Target, a Sushi domain-containing protein from Strongyloidea: MWCPSIYSDDCNGSMPAICATSAQAAATVTSTGMNCRLTWTCPIGTSAYYYTGMNSTATPYPGDFAQCFMPPNNNWYLPDGTTEITAVACQTAPIPFAIVVVPVPP

Starting antibody Fv: VH: EVQLQESGAELMKPGASVKISCKATGYTFTKYDMEWIKQRPGHSLEWIGEIFPYNGDAYYNEKVKGKVTFTADASSNTAYMQLSSLTSEDSAVYYCARSFGVLDYWGQGTTLTVSS VL: DIELTQSPATLSVTPGDSVSLSCRASQSIKKFLHWYQQKSHESPRLLIKYASTRMSGIPSRFSGSGSGTDFTLSINSVETEDFGVYFCQQDMTWPLTFGGGTKLDIK

The two are predicted to dock like this:
Amino acid sequence: MWCPSIYSDDCNGSMPAICATSAQAAATVTSTGMNCRLTWTCPIGTSAYYYTGMNSTATPYPGDFAQCFMPPNNNWYLPDGTTEITAVACQTAPIPFAIVVVPVPP
Amino acid sequence: EVQLQESGAELMKPGASVKISCKATGYTFTKYDMEWIKQRPGHSLEWIGEIFPYNGDAYYNEKVKGKVTFTADASSNTAYMQLSSLTSEDSAVYYCARSFGVLDYWGQGTTLTVSS
Amino acid sequence: DIELTQSPATLSVTPGDSVSLSCRASQSIKKFLHWYQQKSHESPRLLIKYASTRMSGIPSRFSGSGSGTDFTLSINSVETEDFGVYFCQQDMTWPLTFGGGTKLDIK
């Protein structure tokens, strides 16, 4: 399959309070011809976030699937078909990056 | 301004072959799939199949196996559908449609009439 | 193949009425259901993608809902330019399939 899953089992390294694995979110890649889709069902207490690079901030996911188009690039997109993404995870909201400079232990 | 311009109406006799063209403008031809759709009067829309112009890979509805051949010419931004061994059942309007997940832009349709 | 059953086949209304068009899939297609409008002598036009996402330039009186097997296209306060045939289409699996259409006629 030319579109390997971008579901991130470690929430792109962002370390939220809860990070659901691909198995816990039932993350599945299916294909319709040349296109692939990643679908999931986030566990209760989590919601989907996407990432646009290794160091990107988690952004709330606008929808419930991602699409991958056309080799050779095998790029993944939001449902809008224009915004490229590199990872999706079901997780709790991340601690705001600017506030985390002085972390507060639980 | 995405446009798909199909070739003109065709009047054909049974047993002949016809090649319908779909010229794409306003976007990168090799980045999107091209879908082909048949519409007979009194019938729903029928998906014939698709071609990916980047590499020429084509996929066909099993119902049209052996009837239809897709090709694409990246140098002219044109997709083609050839229908062979025409019968009256092939009389229909044929659409090409661009696909990037969904069929967002459609050609104007090519009317094919097959009559003795 | 996934069958899409549209109902009613024909819907006769007066401009200003609000209507709901139904599309039912023979198995779950999640949200991979799209709605098209085809006016007389025109090619189809994509209205709603992924069950509920309205395409740019489509009036807000059109809305889509549903997931799984039951889907609805709603038109609030039908206008004269809305008359035509409406098709649903799925792309969950190959082959792509279309519903039989609902004709929206003036009463």

The prefixes H: and L: mark the antibody's heavy and light chains, each numbered sequentially; target residues have no prefix. All structures and binding effects described here were computed, not measured.

The site spanned strands and loops. Initially, the heavy chain lay against loop residues, including M34, F69, P71, P72 and Y77. The light chain met the strand residues T32, R37, T39, F65 and Q67, and L:K31 formed a salt bridge with D64.

The first candidate combined H:F100W and L:D91M, and predicted binding was weaker. In CDR-H3, H:F100 had rested against F69, Y77 and G81, while L:D91 in CDR-L3 had held R37 through a salt bridge and a backbone hydrogen bond. Tryptophan needs more room and methionine has no charge, but the candidate could not be placed reliably, so neither explanation was confirmed.

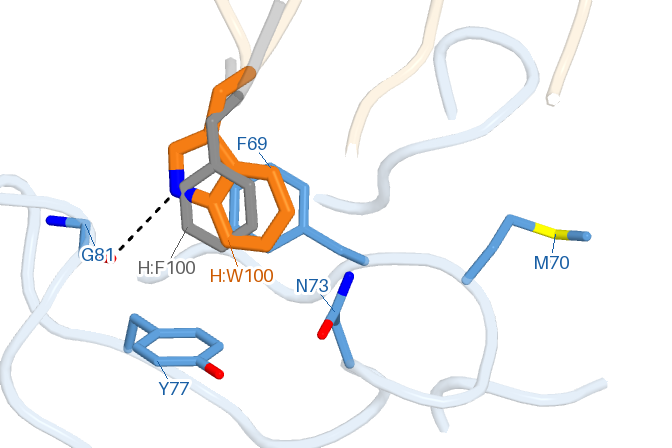
H:F100W near F69, Y77 and G81, with the old side chain gray, the new one orange and target residues blue. Here and below, any dashes link polar atoms that lie close in one sampled model; the discussion ignores those that don't recur across predictions.

H:Y54W with H:F100A was strongly disfavored by the calculation. The pair enlarged the CDR-H2 ring lying on P72 and removed the ring beside F69. Lost hydrophobic surface could have mattered, although no dependable binding geometry emerged.

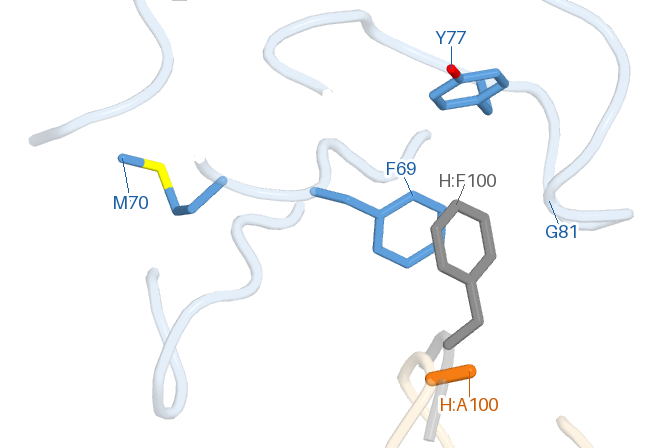
H:F100A with F69, Y77 and G81.

With H:D57E, L:F32L and L:K49T, predicted binding was greatly reduced. H:D57 had only grazed M34, and framework residue L:K49 had brushed P79 and D80. L:F32 in CDR-L1 had covered R37, T39 and F65, making it the likeliest loss, though the new arrangement was uncertain.

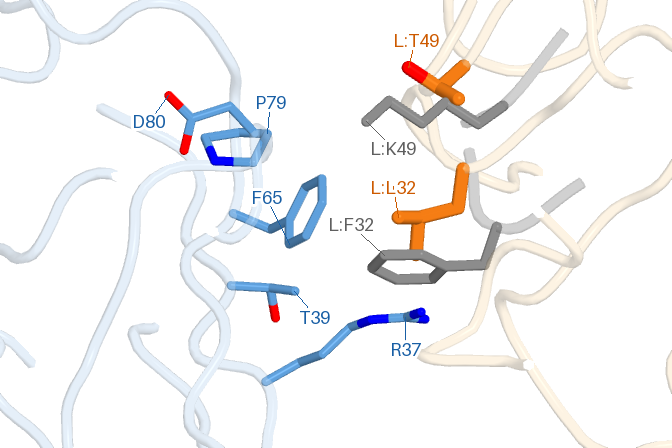
L:F32L and L:K49T with R37, T39, F65, P79 and D80.

The combination H:Y32Q, H:F100D and L:L96A was expected to hurt. Only H:F100 had made steady target contacts, and aspartate is a poor partner for the aromatic F69 and Y77. Without a trustworthy model of the complex, that remained an inference.

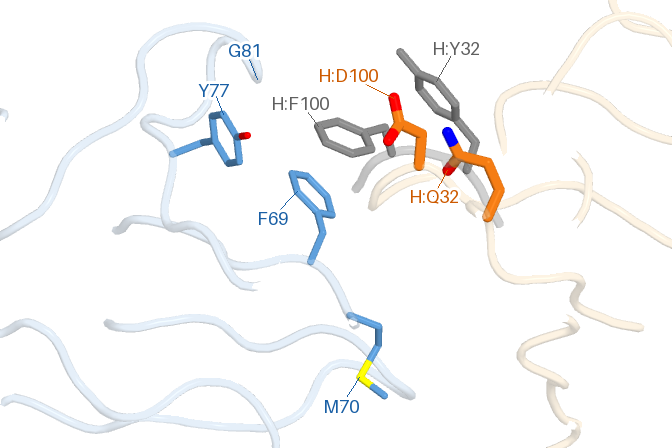
H:F100D and H:Y32Q with F69, Y77 and G81.

H:K31W together with L:D91S gave much weaker predicted binding. H:K31 in CDR-H1 had lacked a stable partner, whereas serine at L:91 removed the charge facing R37. The antibody's position became uncertain, and either mutation could have contributed.

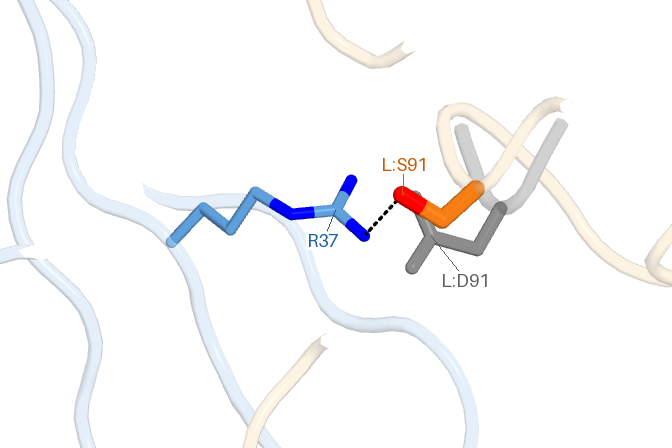
L:D91S with R37.

L:F32I alone was expected to hurt severely. Isoleucine is hydrophobic, but its branched shape cannot supply the flat face that phenylalanine had presented to R37, T39 and F65. No reliable complex resulted, suggesting that the ring itself mattered.

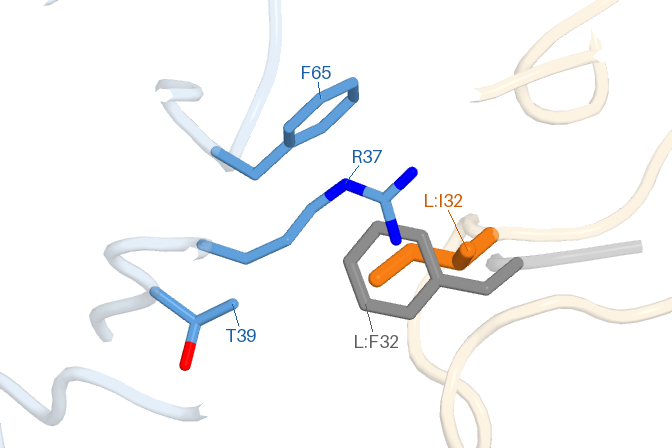
L:F32I with R37, T39 and F65.

For H:F100I, L:Y50D and L:W94Q, predicted binding fell sharply. Three aromatics disappeared together: one beside F69, one on G33, and L:Y50 in CDR-L2, which had touched F65 and hydrogen-bonded to Q67. With no settled binding mode, the losses could not be separated.

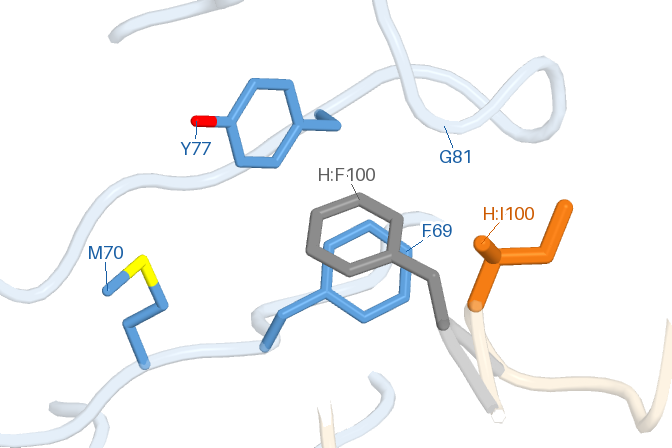
H:F100I with F69, Y77 and G81.

The calculation strongly disfavored L:D91N. Asparagine preserves the size of aspartate but cannot form its salt bridge with R37. Although the new contacts were uncertain, this single mutation pointed to a need for negative charge, consistent with the methionine and serine candidates.

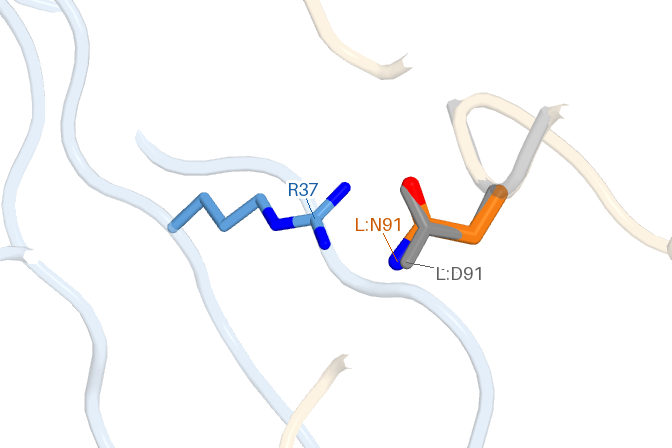
L:D91N with R37, the variant overlaid on the earlier design's pose.

When H:K31L was paired with L:M92D, predicted binding improved, and this candidate became the running best. H:L31 now lay against P72, a suitable nonpolar partner, and its backbone hydrogen-bonded to N73. L:D92 lost methionine's backbone hydrogen bond to T32 and only brushed T32 and R37, though its charge may have complemented the arginine. Neither mutation was tested alone.

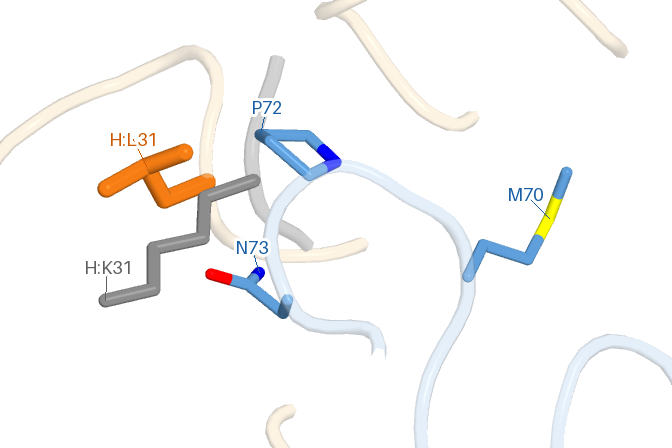
H:K31L with M70, P72 and N73.

L:D92E weakened predicted binding relative to the new running best. The backbone hydrogen bond to T32 returned, but H:F100 lost contact with G81, and L:K49 switched its hydrogen bond from the backbone of P79 to that of D80. The longer acid may have shifted the fit elsewhere.

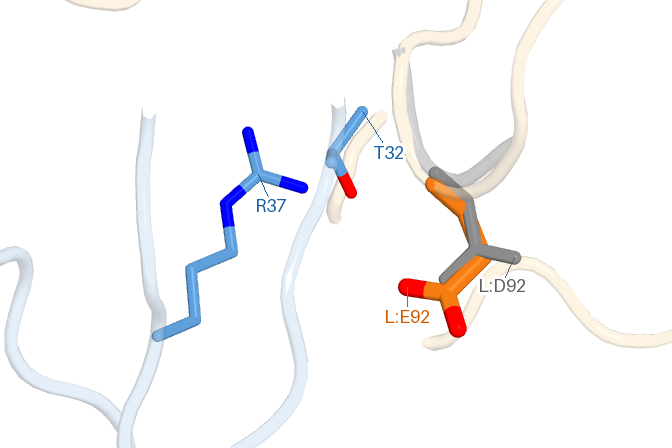
L:D92E with T32 and R37.

H:F100R left predicted binding essentially unchanged and was not retained. Arginine kept phenylalanine's contacts with F69 and N73, lost Y77, and hydrogen-bonded to the G81 backbone. The H:D33 contact with M34 and the L:K49 bond to P79 also disappeared. Arginine's long stem and flat, polar tip apparently compensated for the ring.

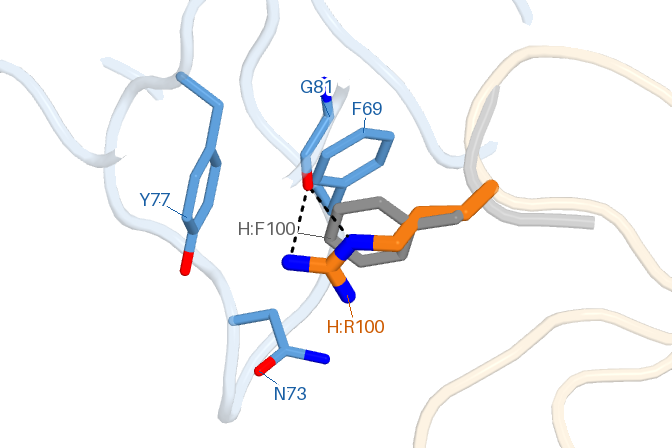
H:F100R with F69, N73, Y77 and G81.

L:K49Y made predicted binding much weaker. Lysine had donated a hydrogen bond to the P79 backbone, and the rigid tyrosine may have crowded that loop, although no credible placement was available to show this.

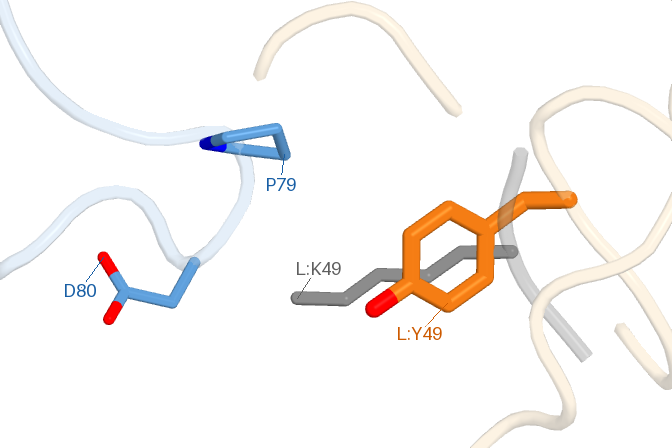
L:K49Y with P79 and D80.

The combination H:D33N, H:F100R and L:L96W was favored by the calculation and became the running best. Where leucine had made no steady contact, L:W96 in CDR-L3 lay against T32 and G33 and hydrogen-bonded to T32. H:R100 stayed on F69 and hydrogen-bonded to Y77 and the G81 backbone, while H:N33 touched M34 more lightly than aspartate had. New hydrogen bonds joined H:E50 to the M34 backbone and the L:D91 backbone to T32, although H:L31 left P72 and L:K49 released P79. Because H:F100R alone had been neutral, the gain probably required at least one of the other mutations.

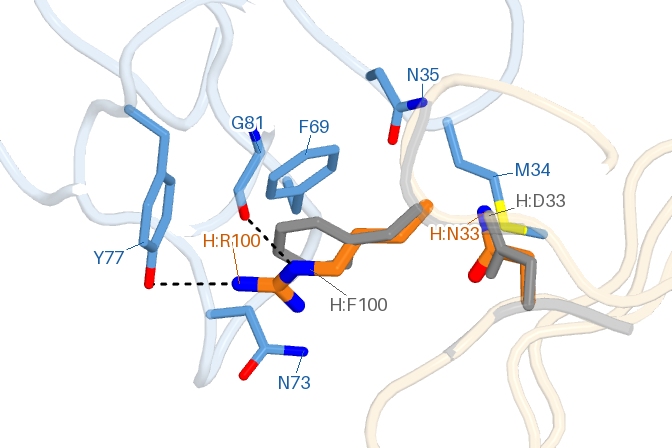
H:F100R and H:D33N with M34, N35, F69, N73, Y77 and G81.

L:W94T was expected to help and was carried into the running best. Tryptophan had rested on G33, whereas threonine only skimmed T32 and G33. L:W96 also lost its packing against those residues but kept its hydrogen bond. These contacts did not explain the gain; relief of crowding in CDR-L3 was one possibility.

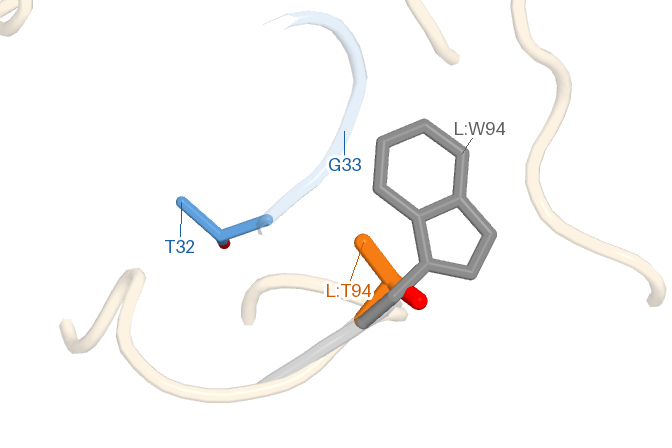
L:W94T with T32 and G33.

With H:F52N, H:D57E and H:G101S, predicted binding was about the same, so the running best stood. H:N52 preserved the contacts with M34 and M70 and added a hydrogen bond to the P71 backbone. H:S101 pressed more closely on F69 than glycine had, but H:E57 left M70 and L:Y50 left P79. Gains and losses apparently balanced.

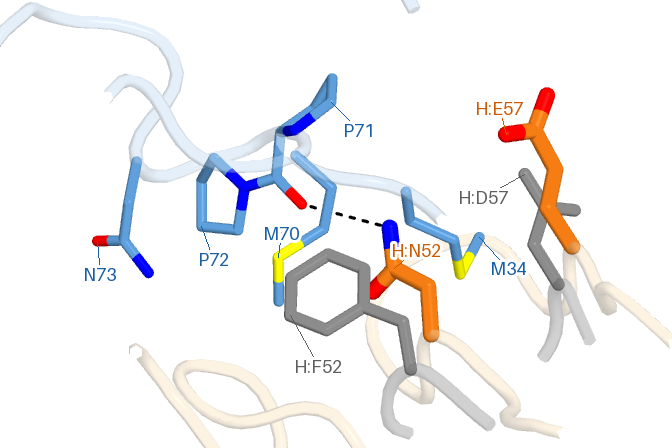
H:F52N and H:D57E with M34, M70, P71, P72 and N73.

L:W96S reduced predicted binding. Serine made no lasting target contact, and both the L:W96 and L:D91 hydrogen bonds to T32 vanished. A new bond from L:T94 to the G33 backbone did not compensate, suggesting that tryptophan's reach mattered.

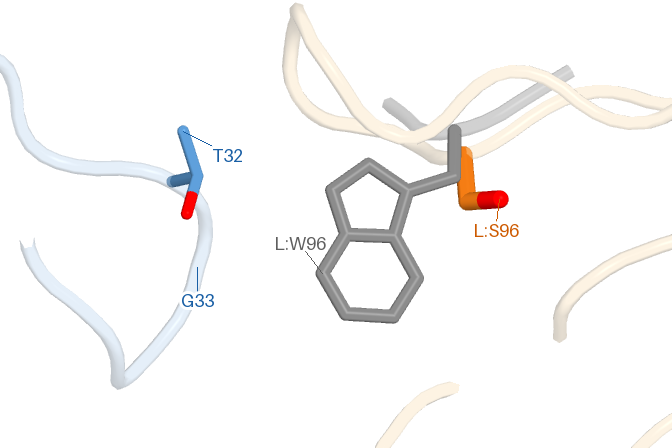
L:W96S with T32 and G33.

The calculation heavily disfavored H:D57N, H:G101S and L:T94R together. L:R94 gained packing and a hydrogen bond to the backbone at G33, but H:N57 lost M70, and H:S101, like glycine, touched the target only lightly. H:E50 lost its bond to M34, H:Y59 left G33, and L:Y50 left P79. Arginine may have displaced its neighbors around G33 and M34, although its effect was not isolated.

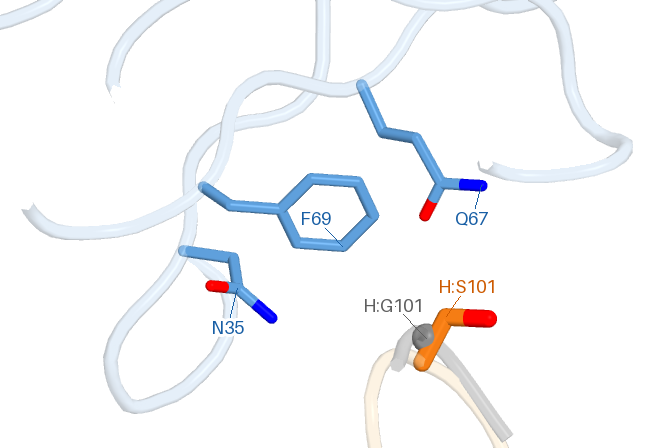
H:G101S with N35, Q67 and F69.

The best design overall carried H:K31L, H:D33N, H:F100R, L:M92D, L:W94T and L:L96W. Its predicted binding was far stronger than that of the starting antibody, and its interface was modelled with confidence.

Final sequence: VH: EVQLQESGAELMKPGASVKISCKATGYTFTLYNMEWIKQRPGHSLEWIGEIFPYNGDAYYNEKVKGKVTFTADASSNTAYMQLSSLTSEDSAVYYCARSRGVLDYWGQGTTLTVSS VL: DIELTQSPATLSVTPGDSVSLSCRASQSIKKFLHWYQQKSHESPRLLIKYASTRMSGIPSRFSGSGSGTDFTLSINSVETEDFGVYFCQQDDTTPWTFGGGTKLDIK

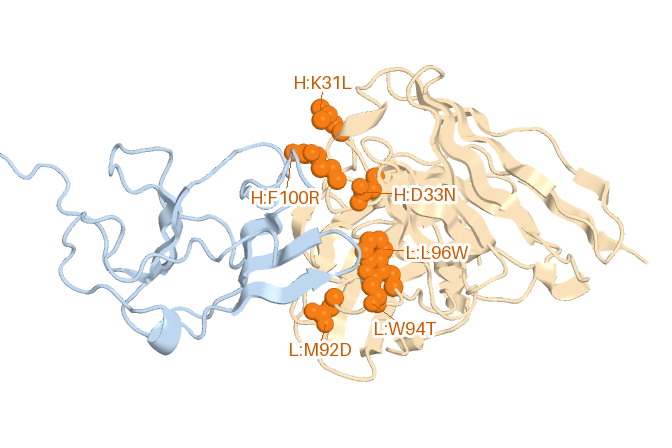
The final complex, with the target pale blue, the antibody pale orange and side chains that differ from the start shown as orange spheres.

Against this target, the predictions favored aspartate at L:91 facing R37, an aromatic ring at L:32 covering R37, T39 and F65, and tryptophan at L:96 hydrogen-bonding to T32. They preferred threonine to tryptophan at L:94, aspartate to glutamate at L:92, and lysine to tyrosine at L:49. Either phenylalanine or arginine suited H:100 beside F69. The modelled interface also retained L:K31 against D64, L:Y50 against F65 and Q67, and CDR-H2 residues around M34, M70 and P72, although these were not tested individually. The clearest changes to avoid were neutralizing L:D91, replacing the L:F32 ring with an aliphatic side chain, putting tyrosine at L:49 and shrinking L:W96 to serine.